A binder for this DUF2769 domain-containing protein from Euryarchaeota faces a mixed chemical problem. The site is largely helical, with acidic side chains lying among methionines, leucines and exposed backbone groups, so charge, hydrogen bonding and nonpolar packing all have to be accommodated on one surface. The structures and binding effects described here are computed predictions, and none has been measured.

Target sequence: MTNIEFNMATIGKCKCPECPVQAQSSCAMDKLDKLEKTMNYPPETTVAKEKEITSHPEHVPEAYCATGTATCPDLDSKNMCQCGTCDVWKENRLGEGEPGGYFCSKGKAP

Starting minibinder, 78 residues: DAEFIRRLRRLPRREVYRIARRIIERARRRHGRRVLEDSIYKRLERRMRLFAESDGNPFLFDRFLSALSVFKRLFGNQ

Modelled complex:
């Protein structure tokens, strides 16, 4: 049960949009801007749009515990990782694995 | 903060916007220009705009409330 599913529920719980590790990354912030603009869709298209979003993890600058290392080159891992405050992290006991945080730089959760 | 967010979810959207703007204004008066330059403020403003343009998208609402909660914790009641 360590395989974190990459879906809108996981994305919705993620703390990476507010995380200091990515706050200074123009690459990640550009991706986040585009992602949030594409979420402006009619309710009747929800299933199709969510599938479109989750089919392109490289466009989603969050939920790295499910997808692996960020493709943006300008994250700053010297800043404090916020994954320890995330419900996905707590519910799946991700802190017990290696990596147990900083999934954006160290790879997906085991 | 979870209780704060739960209360906001039960309110009409117009009321949620009014509360958010009041929190922002109080923070601006207390902390000045520092608030306007902070990345969480910029993100909150952007998310409020996107949610308003979406006419009620629940994912965008969740993102708006998340930013508001973080903003309130950093600049509110201080």
């Amino acid at each position: 049960m360590t395989n974190i599913e990459f879906n809108m529920a996981t994305i919705g719980k993620c703390k990476c949009p507010e995380c200091p590790v990515q706050a200074q990354s123009s690459c990640a912030m550009d991706k986040l801007d585009k992602l949030e603009k594409t979420m402006n869709y009619p309710p009747e298209t929800t299933v199709a749009k969510e599938k479109e979003i989750t089919s392109h993890p490289e466009h989603v600058p969050e939920a790295y515990c499910a997808t692996g290392t960020a493709t943006c080159p300008d994250l700053d891992s010297k800043n404090m990782c916020q994954c320890g405050t995330c419900d996905v992290w707590k519910e799946n006991r991700l802190g017990e694995g290696e990596p147990g945080g900083y999934f954006c730089s160290k790879g997906k959760a085991p | 903060d979870a209780e704060f967010i739960r209360r906001l979810r039960r309110l009409p959207r117009r009321e949620v916007y009014r509360i958010a703007r009041r929190i922002i204004e109080r923070a601006r008066r207390r902390h000045g220009r520092r608030v306007l330059e902070d990345s969480i403020y910029k993100r909150l403003e952007r998310r409020m705009r996107l949610f308003a343009e979406s006419d009620g998208n629940p994912f965008l609402f969740d993102r708006f409330l998340s930013a508001l909660s973080v903003f309130k914790r950093l600049f509110g009641n201080q």

The binder meets the target mainly through helices 4 and 5. At the outset, its Arg46, Arg47 and Arg63 form salt bridges with target carboxylates, while its Phe59 and Leu60 rest against the target's Met39 and nearby residues.

## Round 1

Logged Asp62→Arg + Arg63→Leu + Lys72→Leu. Predicted affinity for the target: greatly improved.

All three sit on helix 5. Arg63 originally hydrogen-bonds to the backbone of target Ile11 and pairs with target Glu36 and Glu62, while Asp62 has no lasting contact. The pose now shifts. Binder Arg62 takes over the bonds to Ile11 and Glu62 and lies against Ile11 and Gly12, and Leu63 packs against the target's Pro17 and Glu36. Position 72 stays out of contact. Elsewhere, binder Phe59 gains target Leu35, and binder Arg47 loses its salt bridge to target Glu18.

Moving the charge along by one residue plausibly preserves the polar anchor while making room for nonpolar packing, though no replacement is tested alone. This becomes the working design.

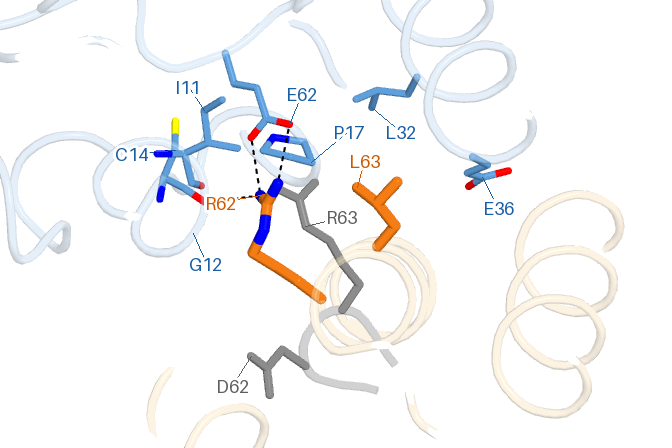
Arg63→Leu and Asp62→Arg, with old side chains in gray, new ones in orange, and target residues including Ile11, Pro17, Glu36 and Glu62 in blue. In every panel, a dashed line is a polar contact in that particular model; the text counts only contacts that most of the models share.

## Round 2

So here's the deal with the Glu53→Gln + Leu74→Lys variant: it is predicted to bind about the same.

Position 53 on helix 4 makes no persistent contact as either residue. Leu74 on helix 5 only grazes target Gln24, and lysine finds no steady partner. Little seems to be at stake, and the working design stands.

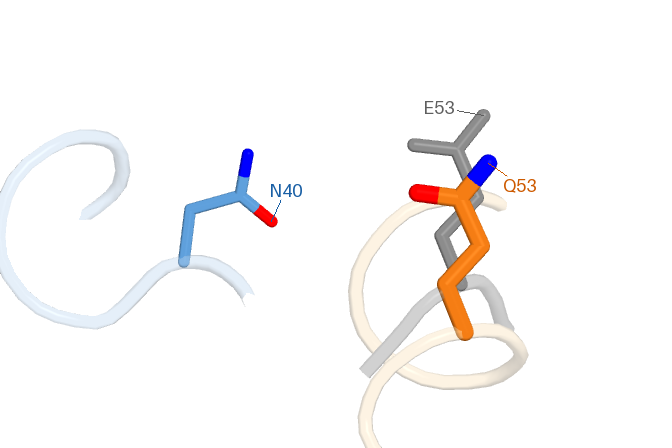
Glu53→Gln, shown with target Asn40.

## Round 3

If Arg47→Gln + Phe59→Val is engineered into this binder, the target is expected to find it a far looser partner.

Arg47 on helix 4 pairs with target Glu36, and Phe59 on helix 5 covers the target's Met8, Leu35 and Met39. The variant has no reliable placement, so its contacts are unknown. Glutamine removes a charge, and valine is probably too small to span the patch covered by the ring. Neither is kept.

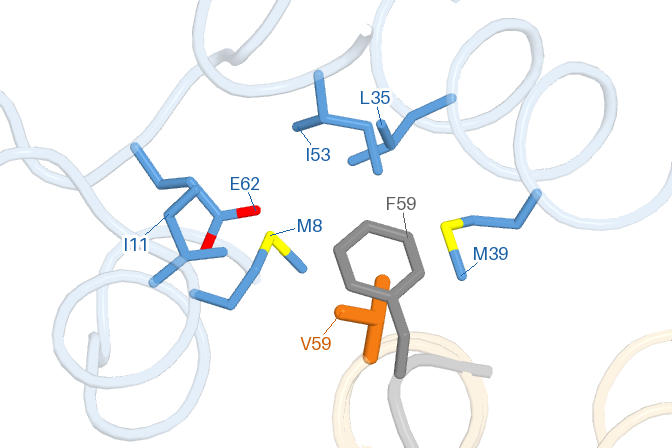
Phe59→Val, with target Met8, Ile11, Leu35 and Met39.

## Round 4

Consequence of Leu63→Pro + Ser69→Ala: severely weakened binding in the prediction.

On helix 5, Leu63 packs against target Pro17 and Glu36, and Ser69 against target Glu18. No dependable complex emerges for the variant. Proline is the likelier culprit, since it lacks the backbone NH a helix needs and would distort this one at the interface. Both are dropped.

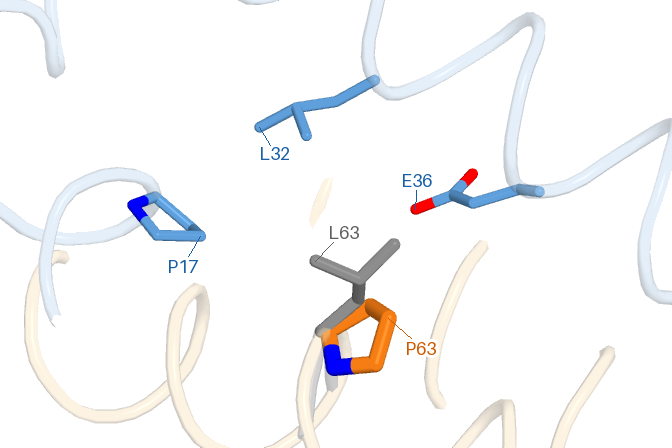
Leu63→Pro laid onto the earlier pose, with target Pro17, Leu32 and Glu36.

## Round 5

Here's the takeaway for Leu50→Glu + Ser66→Ala: modelled binding holds roughly steady.

Leu50 on helix 4 lies against target Glu36. Glutamate keeps that contact and reaches target Asn40, but puts like charges close together. On helix 5, Ala66 retains serine's contact with target Pro17 and adds Glu18. Extra packing may offset the repulsion, or both effects may be small. The working design is unchanged.

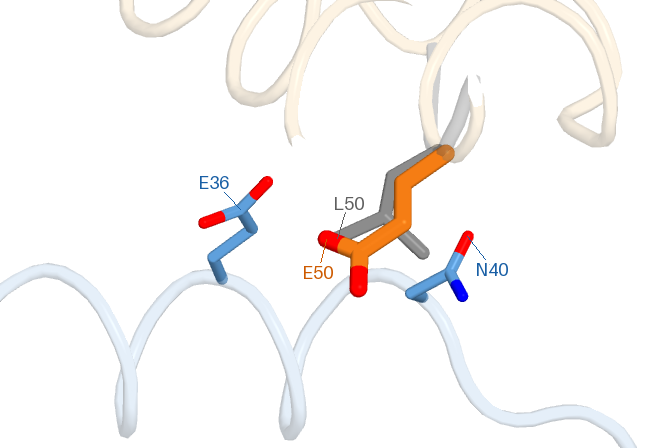
Leu50→Glu beside target Glu36 and Asn40.

## Round 6

The binder is changed by Ser39→Lys + Arg47→Ala. What follows for predicted binding is a large enhancement.

Both lie on helix 4. Ser39 has no regular partner, whereas the longer Lys39 hydrogen-bonds to the backbone of target Gln24 and packs against Gln24 and Met29. Ala47 gives up the salt bridge to target Glu36 and hardly reaches it, and binder Arg46 also loses its bridge to that residue. Meanwhile, binder Ile40, Arg46 and Leu63 gain packing against target Met29, Asp33 and Leu32, respectively.

The lysine may fasten this end of the helix while the small alanine lets it settle. Arg47 is dispensable here, which points toward Phe59→Val as the trouble in round 3. Both replacements join the working design.

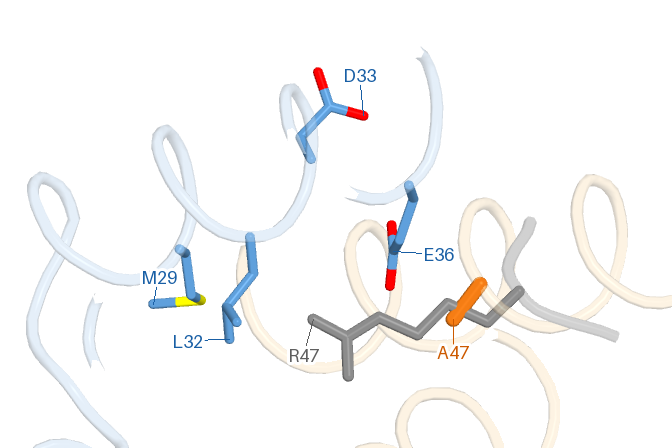
Arg47→Ala, with target Met29, Leu32, Asp33 and Glu36.

## Round 7

Logged Ile40→Thr + Arg62→Leu. Computed affinity: much worsened.

Ile40 on helix 4 contacts target Gln24 and Met29. Binder Arg62 now hydrogen-bonds to the backbones of target Ile11 and Cys14 and pairs with target Glu62. Leucine can supply none of those polar interactions, and threonine offers less nonpolar surface than isoleucine. Either loss could explain why the variant cannot be placed with confidence. It is set aside.

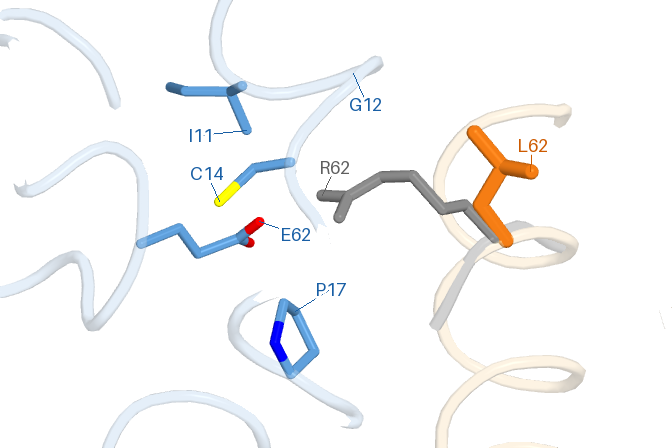
Arg62→Leu on the earlier pose, with target Ile11, Cys14 and Glu62.

## Round 8

So here's the deal with Leu60→Gln + Ser69→Lys: the variant is predicted to bind worse.

On helix 5, Leu60 packs against target Glu36, Met39 and Asn40. Glutamine stays with Glu36 and hydrogen-bonds to its backbone, but loses the others. Lys69 exchanges serine's hydrogen bond to target Glu18 for a salt bridge, and binder Phe59 loses touch with target Ile53. The new polar bonds apparently fail to repay the lost packing, so neither replacement stays.

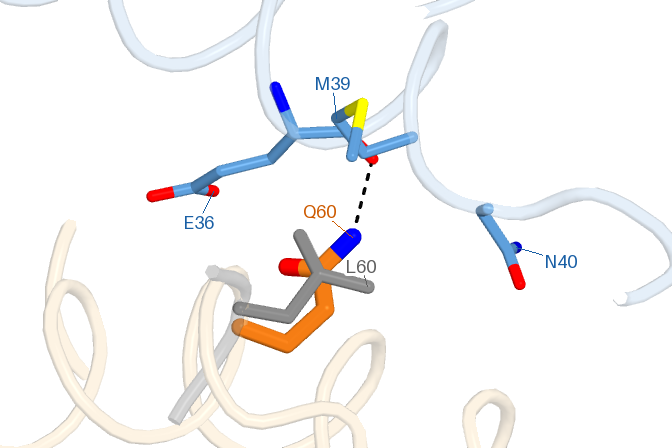
Leu60→Gln, with target Glu36, Met39 and Asn40.

## Round 9

With Arg62→Trp + Ser66→Lys built in, the target is expected to find the binder a much looser partner.

The variant yields no trustworthy arrangement. Tryptophan is bulky and uncharged, and probably cannot reproduce binder Arg62's bonds to the target backbone and Glu62. A helical turn away, lysine replaces a small serine lying against target Pro17, and its share of the effect is unknown. The working design stands.

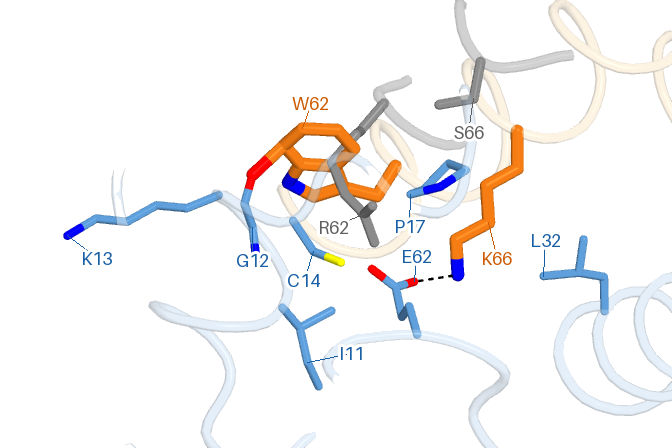
Arg62→Trp and Ser66→Lys, with target Ile11, Cys14, Pro17 and Glu62.

## Round 10

Consequence of Lys39→Tyr + Arg46→Gln: sharply weakened predicted binding.

Helix 4 loses the lysine that bonds to the backbone of target Gln24 and the arginine that pairs with target Asp33. No clear binding mode remains. Removing positive charge from a helix facing acidic residues is a plausible cause, and both replacements are discarded.

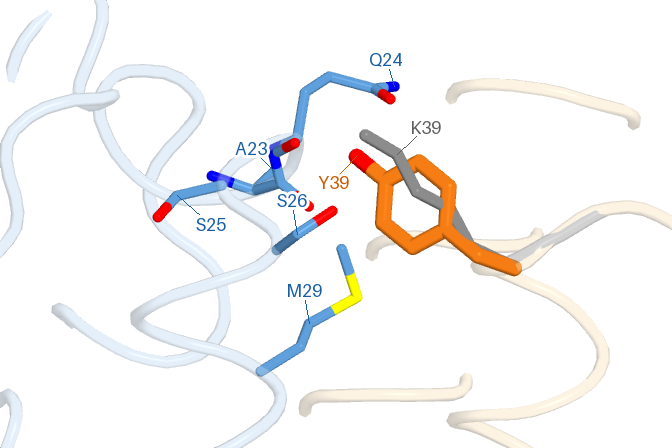
Lys39→Tyr overlaid on the earlier pose, with target Gln24, Ser26 and Met29.

## Round 11

Here's the takeaway for Ser54→His + Leu63→Val: computed binding deteriorates greatly.

Ser54 on helix 4 just brushes target Asn40, while Leu63 sits among target Pro17, Leu32 and Glu36. The variant has no credible docked position. Valine is shorter and less favorable in helices, so nonpolar character alone may not suffice at 63, although crowding by histidine is also possible. Neither is carried forward.

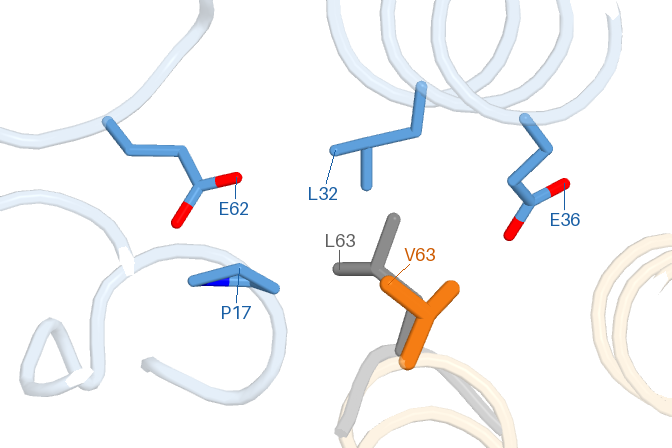
Leu63→Val on the earlier pose, with target Pro17, Leu32 and Glu36.

## Round 12

The binder is changed by Leu50→Met + Ser66→Arg. What follows for modelled binding is enhancement.

Where Leu50 touches only target Glu36, flexible methionine also reaches Lys37 and Tyr41, and its backbone hydrogen-bonds to target Asn40. Ser66 touches only target Pro17. Arginine extends along Lys15, Pro17 and Glu18, hydrogen-bonds to the Cys14 backbone and forms a salt bridge with Glu18.

Binder Ile40 loses target Met29 and Phe59 loses target Ile53, but the added reach seems to outweigh this. Both replacements enter the working design, with the credit undivided.

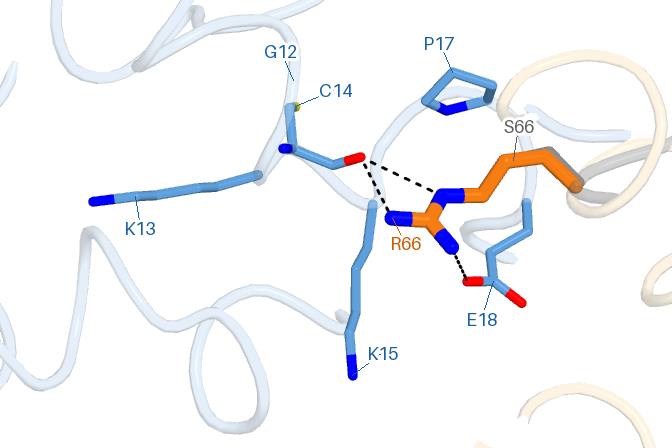
Ser66→Arg, with target Cys14, Lys15, Pro17 and Glu18.

## Round 13

Logged Lys39→Leu + Arg46→Tyr. Predicted affinity: far worse.

As in round 10, the binder gives up the side chains bonding to target Gln24 and Asp33, and its placement becomes uncertain. Different substitutes giving the same result suggest that at least one of these basic residues matters. Both original residues stay.

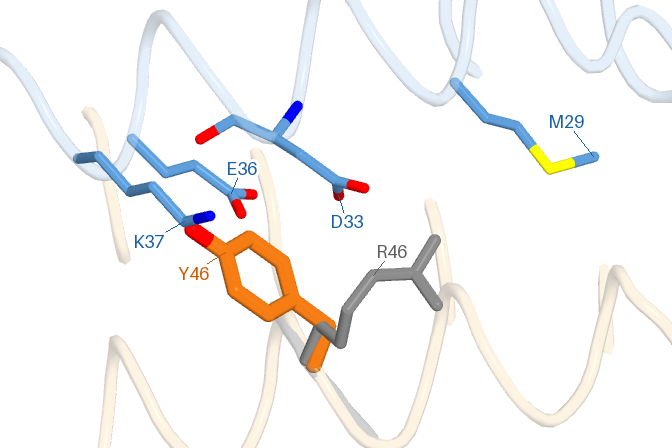
Arg46→Tyr laid onto the earlier pose, with target Met29, Asp33 and Glu36.

## Round 14

So here's the deal with Arg34→Glu + Met50→Arg + Arg62→Trp: this variant is expected to bind much worse.

Arg34 on helix 3 has no stable target contact. Arginine at 50 would bring charge near target Lys37 as well as Glu36, and Trp62 again removes the polar anchor on helix 5. No convincing complex forms. The replacement shared with round 9 is the leading suspect, and the working design is retained.

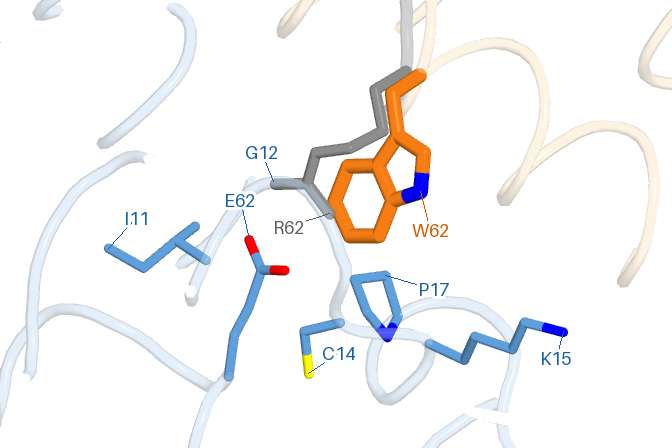
Arg62→Trp on the earlier pose, with target Ile11, Cys14 and Glu62.

## Round 15

If Glu53→Arg + Val70→Trp is introduced, the target is predicted to find the binder a far looser partner.

Binder Glu53 now hydrogen-bonds to target Tyr41, and Val70 on helix 5 rests against target Glu18 and Ala23. The variant cannot be positioned reliably. Tryptophan may be too large for valine's space, and the charge reversal may disturb the bond to Tyr41. Neither is adopted.

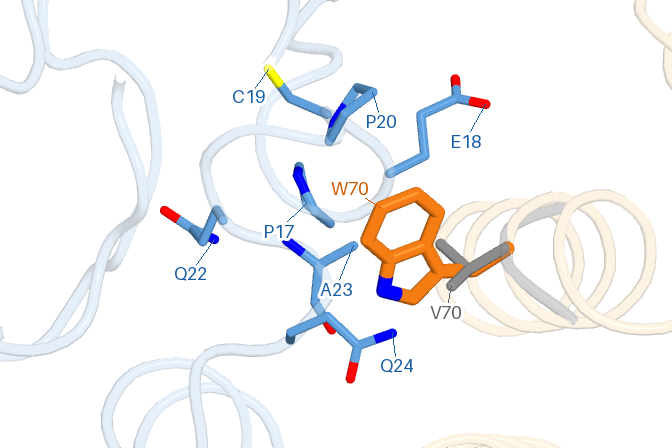
Val70→Trp overlaid on the earlier pose, with target Glu18, Pro20 and Ala23.

## Round 16

Consequence of Ile40→Thr + Arg62→Gly: greatly weakened binding, as computed.

Glycine erases binder Arg62's side-chain interactions and tends to loosen a helix, while threonine alters the contact with target Gln24. The pose is again unresolved. Every variant that replaces Arg62 fares badly, though always with other replacements present. The working design stays.

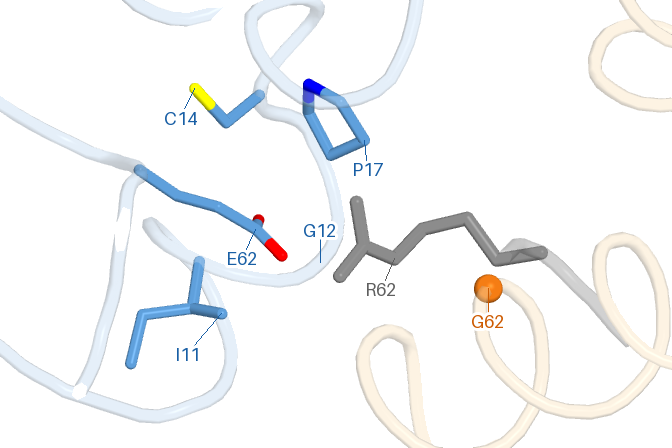
Arg62→Gly, with target Ile11, Cys14 and Glu62.

## Round 17

Here's the takeaway for Leu60→Thr + Leu74→Arg: predicted binding deteriorates severely.

Leu60 packs against target Glu36 and Met39, whereas Leu74 only skims target Gln24. No well-defined complex results. Since position 74 tolerates lysine in round 2, the shorter, polar threonine is the likelier cause, in line with round 8. The pair is dropped.

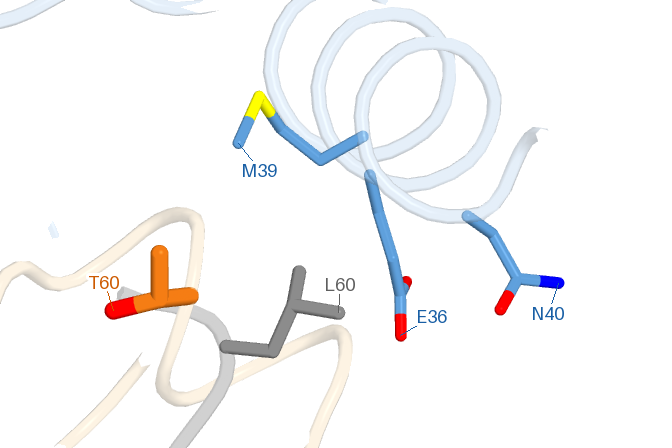
Leu60→Thr, with target Glu36, Met39 and Asn40.

## What the target favors

The best design is the one from round 12, carrying Ser39→Lys + Arg47→Ala + Leu50→Met + Asp62→Arg + Arg63→Leu + Ser66→Arg + Lys72→Leu. It is predicted to bind far better than the start, with a confidently modelled interface.

Final sequence: DAEFIRRLRRLPRREVYRIARRIIERARRRHGRRVLEDKIYKRLERAMRMFAESDGNPFLFRLFLRALSVFLRLFGNQ

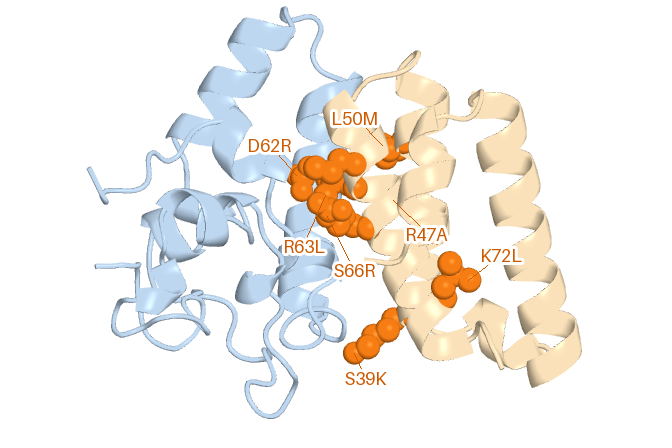
The final complex, with the target in pale blue, the binder in pale orange and side chains that differ from the start as orange spheres.

The predictions favor a nonpolar center flanked by long basic side chains. At the center, binder Phe59 covers target Met8, Leu35 and Met39, Leu60 also meets Met39, and Leu63 fits against Pro17 and Leu32. Binder Met50 extends the packing toward target Lys37 and Tyr41.

Around this, binder Arg62 and Arg66 combine hydrogen bonds to the target backbone with salt bridges to target Glu62 and Glu18. On helix 4, Lys39 bonds to the backbone of target Gln24, while Arg43 and Arg46 engage the acidic stretch at target Asp33 and Glu36. A salt bridge is not needed everywhere, as alanine serves well at 47.

With the caveat that replacements are only tested in combination, the predictions disfavor losing Arg62, removing Lys39 and Arg46 together, shrinking Phe59 or Leu63, making position 60 polar, putting proline in helix 5, and adding a bulky ring at 70.